The target is Ribonuclease P protein component 4 from Methanothrix.

Target sequence: MERLFSLAAKEYETHPERSNRYVQIALKISARTRVRMPRQLKSFVCKSCGCYLSASGRRVRLREGILVTTCSSCGKQMRRPYG

Starting binder: HNYFYILEMILRKGEEEFRKELAKELKGHKKKAERGFKVFKLRAGILAMDNKLKLNYYEEKGEEKEMKKVVKKFEKQLKKLRKEMLKQVLRLVQ

The two are predicted to dock like this:
Amino acid sequence: MERLFSLAAKEYETHPERSNRYVQIALKISARTRVRMPRQLKSFVCKSCGCYLSASGRRVRLREGILVTTCSSCGKQMRRPYG
Amino acid sequence: HNYFYILEMILRKGEEEFRKELAKELKGHKKKAERGFKVFKLRAGILAMDNKLKLNYYEEKGEEKEMKKVVKKFEKQLKKLRKEMLKQVLRLVQ
């Protein structure tokens, strides 16, 4: 799984569609084998669209007590408490 | 030439500098400064991991020049993140 994410990270700037494909493959492998994806890697997957959620492919805003992350690929907002 | 170690040192230096900036700018707002620092650590960690994944790729290919570029870009990205996070945290105290 880590190799697929290394490919995704490297390809994101020039070929984001390839990056999304690598992450989608990793999701399918995780689902079929029921092997849990490491938490660090899981955070790089948009749960709504399955795209590679790179550091630059997310917008993060701080609200009172809430962290709002927006996926640049699909616009899905993910809200989490942080306090 | 251990670019992973260099990236980690940049991350830790940036965290320390941000902690100092928050303590200075948010005197009297210790809880909000602590909360802001937690969010910065999370975001900086994500940025660092994204760049470590790129380092993994280039190390496997033996492309030292590209590894050096990744580390330099990470340093610039982290400086931008510190400025953005300071703005966001200061906005919460107003």
């Amino acid at each position: 799984m880590e190799r697929l994410f290394s490919l995704a990270a490297k390809e994101y700037e020039t070929h984001p569609e390839r990056s999304n494909r690598y992450v989608q493959i990793a999701l399918k492998i995780s689902a079929r084998t029921r092997v849990r994806m490491p938490r660090q890697l899981k955070s790089f997957v948009c749960k709504s669209c399955g795209c590679y959620l790179s550091a630059s492919g997310r917008r993060v805003r701080l609200r009172e007590g809430i962290l709002v992350t927006t996926c640049s690929s699909c616009g899905k907002q993910m809200r989490r408490p942080y306090g | 030439h251990n670019y992973f170690y260099i990236l980690e040192m940049i991350l830790r230096k940036g965290e320390e500098e941000f902690r100092k900036e928050l303590a200075k700018e948010l005197k009297g707002h210790k809880k909000k400064a602590e909360r802001g620092f937690k969010v910065f650590k999370l975001r900086a960690g994500i940025l660092a991991m994204d760049n470590k994944l790129k380092l993994n790729y280039y190390e496997e290919k033996g492309e030292e020049k590209e590894m050096k570029k990744v580390v330099k870009k990470f340093e610039k990205q982290l400086k931008k993140l510190r400025k953005e996070m300071l703005k966001q945290v200061l906005r919460l105290v107003q």

All structures here are computer models, and every effect on binding is predicted from their interfaces rather than measured.

The first variant is p.Lys38Arg/p.Arg43Gln, both in the binder's second helix, where Lys38 has no steady partner and Arg43 rests against the target's Val60. It is predicted to bind more tightly than the start and becomes the baseline. Gln43 keeps the Val60 contact, Arg38 grazes target Gly83, and the binder's Arg35 settles against that same glycine. Removing a positive charge beside the target's arginine-rich strand may help, though neither edit is tested alone.

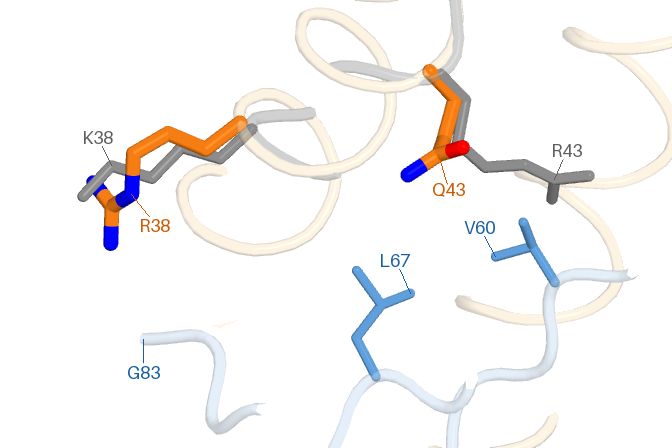
The edits p.Lys38Arg/p.Arg43Gln near target Val60, Leu67 and Gly83, with old side chains gray, new ones orange and target residues blue. Only one of the repeated predictions is pictured each time, with dashes for its possible hydrogen bonds; the discussion ignores those that don't recur across predictions.

In p.Arg38Glu/p.Met49Ile, the arginine that grazes target Gly83 changes along with a helix 2 methionine lying on target Phe44. Predicted binding is essentially unchanged, and the baseline stays. Glu38 finds no lasting partner, while Ile49 touches target Gln40 and Phe44. A tolerated charge reversal suggests that position 38 is peripheral.

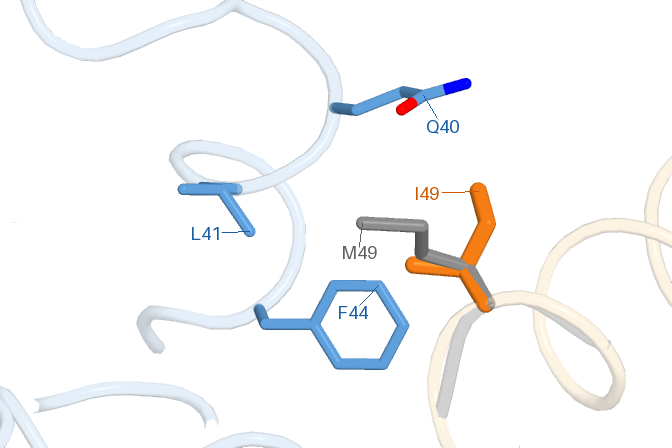
The edit p.Met49Ile beside target Gln40, Leu41 and Phe44.

The variant p.Leu53Pro/p.Gln88Ser involves two helices. In helix 2, Leu53 sits against target Phe5, Ser6 and Ala9; in helix 3, Gln88 hydrogen-bonds to the backbone of target Val60 and Leu62. The result is a large predicted loss, with no reliable placement of the binder. Proline probably distorts the helix, and serine may be too short to reach the target strand.

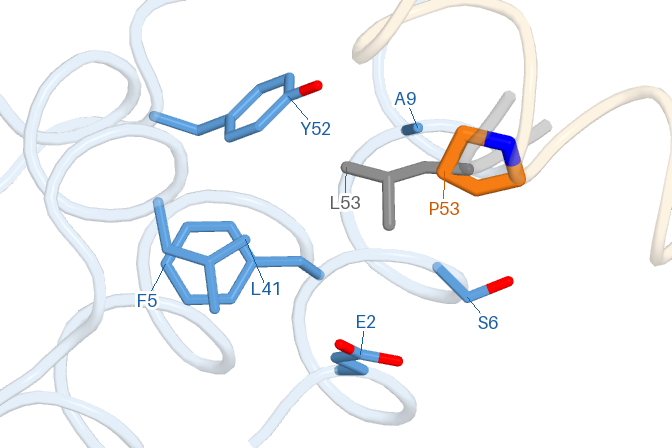
The edit p.Leu53Pro among target Phe5, Ser6, Ala9 and Leu41.

With p.Ile46Glu/p.Leu53Phe, the same leucine changes together with Ile46, which contacts target Phe44, Ala55 and Arg58 from helix 2. This variant underperforms the baseline in silico. Glu46 hydrogen-bonds to target Ser43 and forms a salt bridge with Arg58, while Phe53 reaches target Leu41 and Phe44. Several contacts elsewhere disappear, so the bulky ring may be shifting the helix, but the two effects cannot be separated.

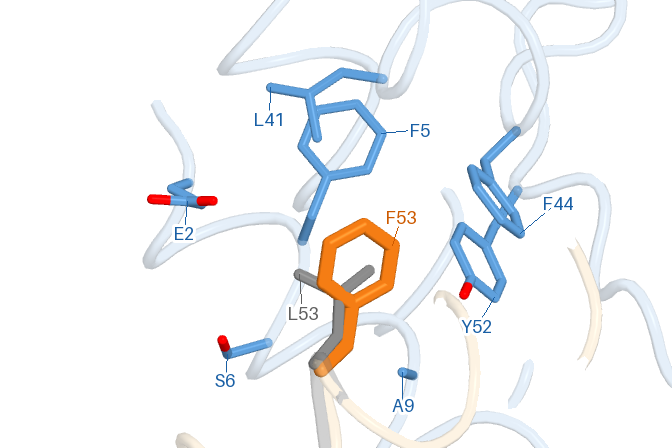
The edit p.Leu53Phe with target Phe5, Ala9, Leu41 and Phe44.

Next is p.Ile46Gln/p.Leu47Ala/p.Tyr58Met/p.Glu84Gln. Ile46 and Leu47 both touch target Ala55, Tyr58 lies against target Lys10, and Glu84 in helix 3 has no regular partner. The variant is predicted to bind much more weakly. Gln46 trades its predecessor's packing for a hydrogen bond to target Arg58, Ala47 hardly reaches the target, and neither Met58 nor Gln84 holds a contact. Thinner packing at several sites is the likely cost.

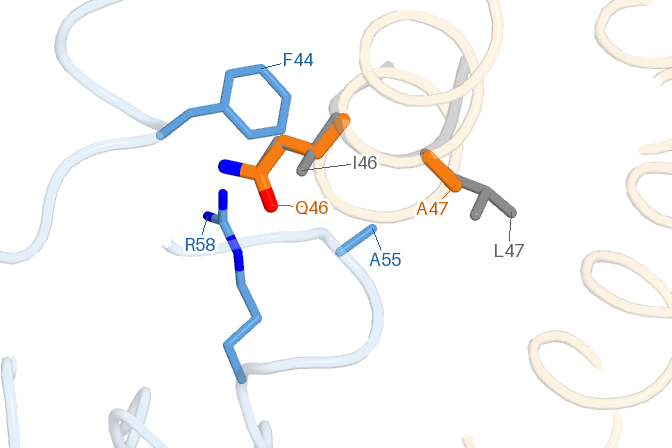
The edits p.Ile46Gln/p.Leu47Ala facing target Phe44, Ala55 and Arg58.

The pair p.Gln43Val/p.Gln88Leu replaces the glutamine resting on target Val60 and the one bonded to that strand's backbone. It underperforms badly in silico, and the model finds no convincing complex. Leucine's side chain cannot make the hydrogen bonds of Gln88, which may be what holds helix 3 in register, although valine, a poor helix former, could also contribute.

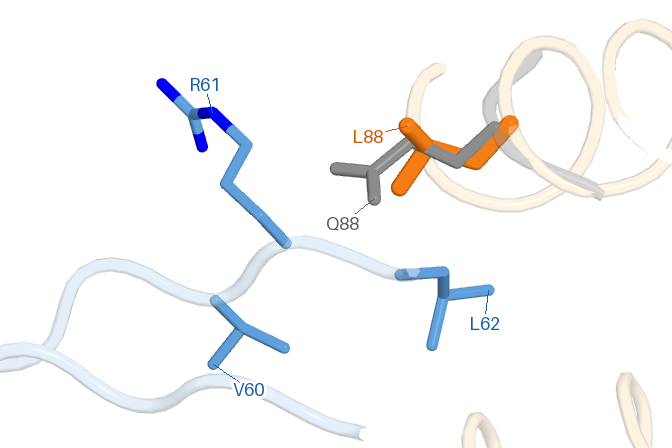
The edit p.Gln88Leu, laid onto the earlier design's pose, by target Val60, Arg61 and Leu62.

In p.Leu42His/p.Leu92Gln, Leu42 of helix 2 only brushes target Leu67 and Arg80, whereas Leu92 of helix 3 leans on target Leu62 and Arg63. There is no clear predicted gain or loss, so the baseline is kept. His42 hydrogen-bonds to target Arg80, and Gln92 to the backbone of target Leu62 and Glu64. Both sites seem to accept a polar side chain that finds a partner.

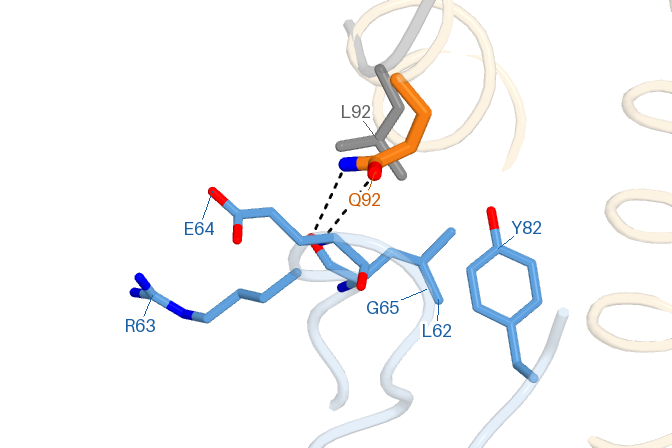
The edit p.Leu92Gln next to target Leu62, Arg63 and Glu64.

The variant p.Gln43Met/p.Ile46Leu/p.Leu53Phe/p.Lys87Arg alters residues that touch target Val60, Phe44 and Phe5, respectively, plus a helix 3 lysine with no stable contact. It is predicted to bind more weakly. Met43 stays on target Val60, Leu46 keeps only target Phe44, and Arg87 remains free. Phe53 makes the same contacts as before, which adds to the suspicion that a rigid ring fits poorly here, without isolating it.

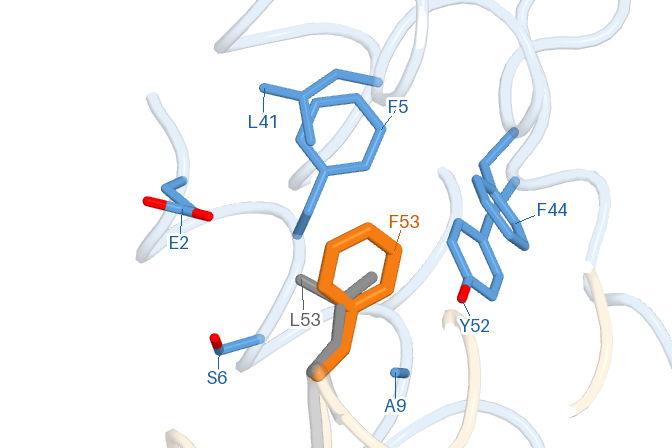
The edit p.Leu53Phe amid target Phe5, Ser6, Ala9, Leu41 and Phe44.

In p.Ile46Asn/p.Leu47Glu/p.Lys54Asp/p.Arg91Ala, the two hydrophobic residues over target Ala55 change, as do Lys54, which touches target Ala9, and Arg91, which sits near the like-charged target Arg63. A large predicted loss follows, and no pose is trustworthy enough to read contacts from. Any relief of repulsion at position 91 is presumably outweighed by stripping nonpolar surface from helix 2.

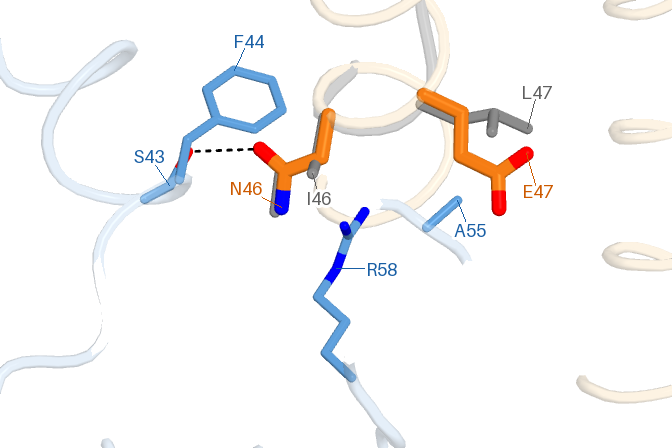
The edits p.Ile46Asn/p.Leu47Glu near target Ser43, Phe44, Ala55 and Arg58.

The variant p.Asp50Pro/p.Lys73Leu reaches the middle of the interface. Asp50 contacts target Phe44 and Ser54 and hydrogen-bonds to the target's Tyr52 and Ala55 backbone, while Lys73 in helix 3 only skims target Glu13. Binding is predicted to be far weaker, with no settled arrangement of the chains. Proline is the likelier cause, since it removes the carboxylate and can kink helix 2.

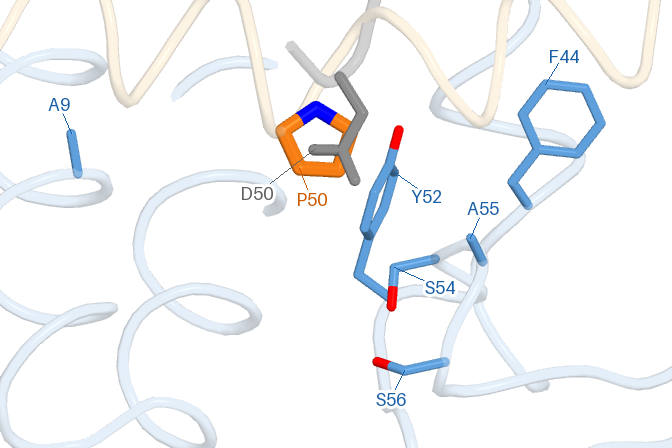
The edit p.Asp50Pro with target Phe44, Tyr52, Ser54 and Ala55.

With p.Val39Ile/p.Gln43Arg, a helix 2 valine lying on target Leu62 and Tyr82 grows by one carbon, and the glutamine on target Val60 reverts to arginine. The variant underperforms in silico. Ile39 loses target Tyr82, Arg43 scarcely meets Val60, and the binder's Gln88 loses its hydrogen bond to that valine's backbone. Either larger side chain could be nudging the binder off the strand.

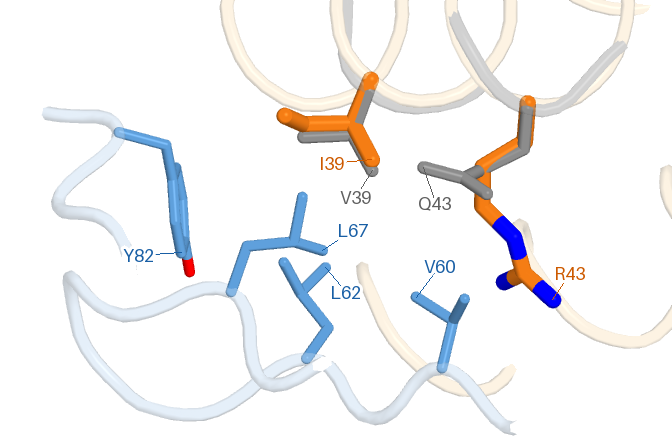
The edits p.Val39Ile/p.Gln43Arg opposite target Val60, Leu62, Leu67 and Tyr82.

The edits p.Leu53Glu/p.Lys54Ala change neighbors that share target Ala9, with the leucine also covering target Phe5 and Ser6. The predicted loss is large, and the binder cannot be placed with confidence. A plausible reason is the cost of burying a carboxylate against a mostly nonpolar patch.

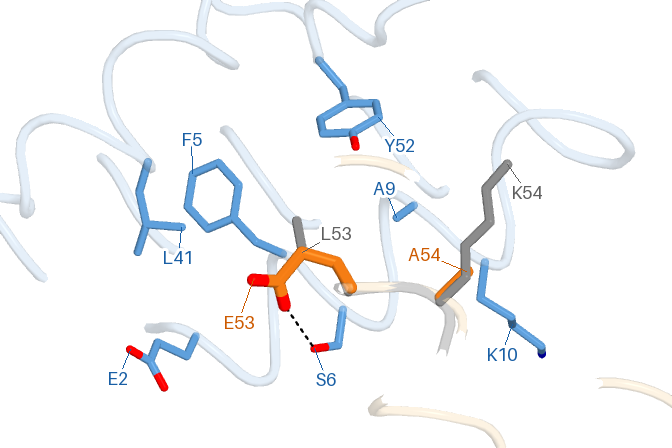
The edits p.Leu53Glu/p.Lys54Ala by target Phe5, Ser6, Ala9 and Lys10.

In p.Tyr58Asp/p.Val89Gln, the outgoing tyrosine lies along target Lys10, and the valine, in helix 3, lightly touches target Leu62. This variant is predicted to bind far more weakly and yields no dependable complex. Aspartate might seem a natural partner for lysine, but it cannot cover the lysine's aliphatic stem as a ring can. That reading fits the earlier methionine too, although both came with other edits.

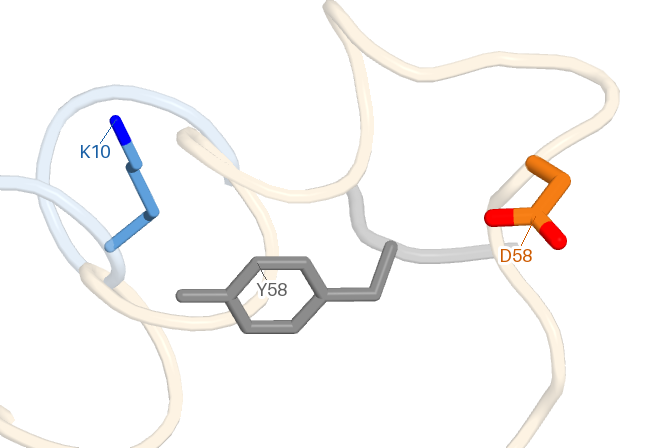
The edit p.Tyr58Asp, laid onto the earlier design's pose, beside target Lys10.

The variant p.Gln43Glu/p.Lys87Arg puts a charge on the residue touching target Val60 and again swaps the unengaged lysine. The outcome is a predicted loss. Glu43 still lies on Val60 but gains no salt bridge, Arg87 stays off the target, and the binder's Asp50 slips from target Ser54. These small changes do not clearly explain the result.

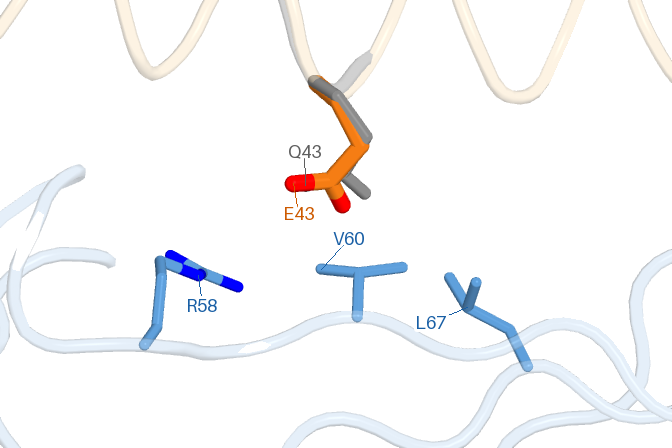
The edit p.Gln43Glu near target Arg58, Val60 and Leu67.

In p.Leu42Glu/p.Asp50Glu, the leucine that brushes target Leu67 and Arg80 becomes acidic, and the aspartate bonded to target Tyr52 and Ala55 is lengthened. The variant outperforms the baseline in silico and takes its place. Glu42 forms a salt bridge with target Arg80, Glu50 keeps the aspartate's contacts, and the binder's Arg38 hydrogen-bonds to the backbone of target Gly83. Some packing is lost, including that of Ile46 on target Arg58. The new ion pair is an attractive explanation, though the longer reach at position 50 may share in it.

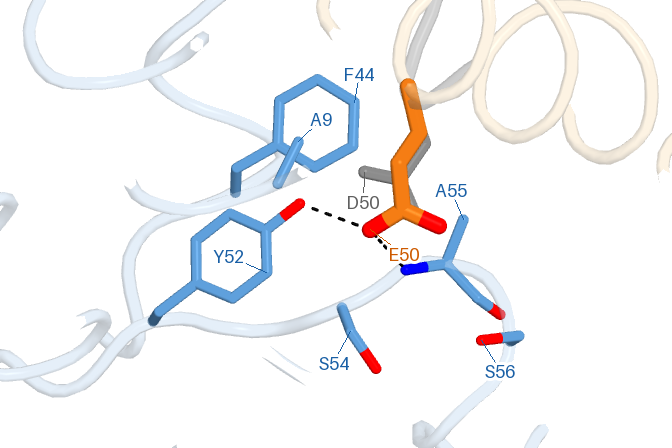
The edit p.Asp50Glu among target Phe44, Tyr52, Ser54, Ala55 and Ser56.

On that baseline comes p.Glu21Asp/p.Ile46Glu/p.Leu53Met/p.Leu90Ile. Ile46 now touches target Ser43 and Phe44, and Leu53 touches target Glu2, Phe5, Ser6, Leu41 and Phe44; Glu21 in helix 1 and Leu90 in helix 3 make no steady contact. The variant is predicted to bind more tightly and is carried forward. Glu46 pairs with target Arg58, which also gains a hydrogen bond to the binder's Gln43, and Met53 fits against target Phe5, Ala9 and Phe44. Asp21 and Ile90 remain unengaged. Glu46 made the same salt bridge in a variant that underperformed, so context seems to matter: flexible methionine may settle where phenylalanine could not, though the baseline differs too.

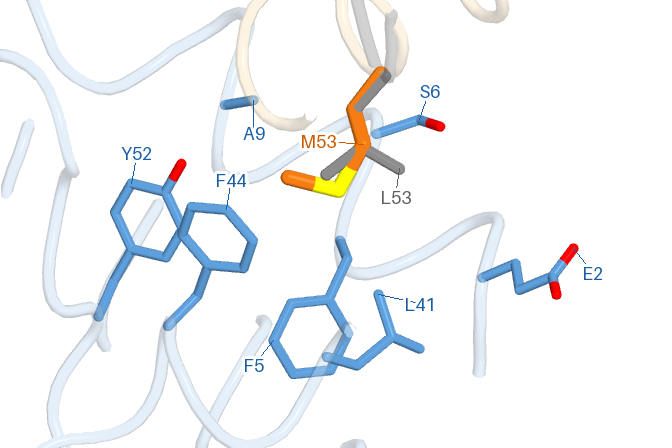
The edit p.Leu53Met with target Phe5, Ser6, Ala9 and Phe44.

This variant is the best overall and is predicted to bind much more tightly than the start. It carries p.Glu21Asp/p.Lys38Arg/p.Leu42Glu/p.Arg43Gln/p.Ile46Glu/p.Asp50Glu/p.Leu53Met/p.Leu90Ile, and its interface is modelled with confidence.

Final binder: HNYFYILEMILRKGEEEFRKDLAKELKGHKKKAERGFRVFKEQAGELAMENKMKLNYYEEKGEEKEMKKVVKKFEKQLKKLRKEMLKQVIRLVQ

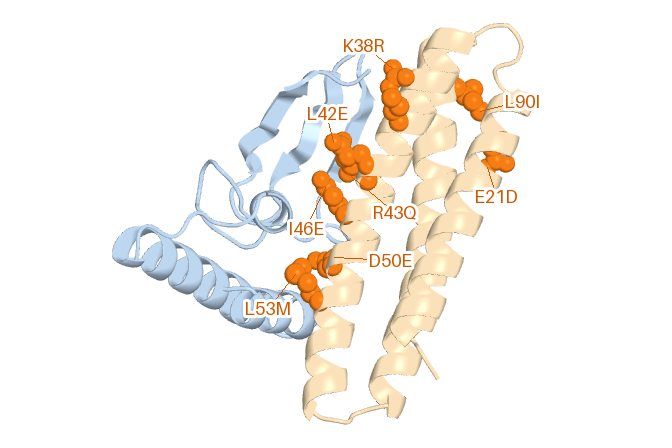
The whole final complex, with the target pale blue, the binder pale orange and side chains that differ from the start as orange spheres.

Against this target, the predictions favor a second helix that presents acids to specific partners: Glu42 to target Arg80, Glu46 to target Arg58, and a carboxylate at position 50 to target Tyr52 and the loop from Ser54 to Ser56. Farther out, the binder's Glu60 and Lys73 pair with target Arg3 and Glu13. Acid is not favored everywhere, and at binder position 43 neutral glutamine fares best of the residues tried.

The favored packing comes from a flexible aliphatic side chain, methionine or leucine, at binder position 53 against target Phe5 and its neighbors. It is supported by Leu47 on target Ala55, Val39 on target Leu62 and Tyr82, and Tyr57 and Tyr58 on target Lys10. From helix 3, Gln88 supplies an amide that reaches the backbone of target Val60 and Leu62. Binder positions 38, 49 and 92 appear more forgiving.

Because every variant combines edits, these assignments remain inferences. With that caution, the predictions argue against proline in helix 2, a charge or aromatic ring at position 53, loss of the packing side chains at 47 and 58, and replacing Gln88 with a residue that cannot make its hydrogen bonds.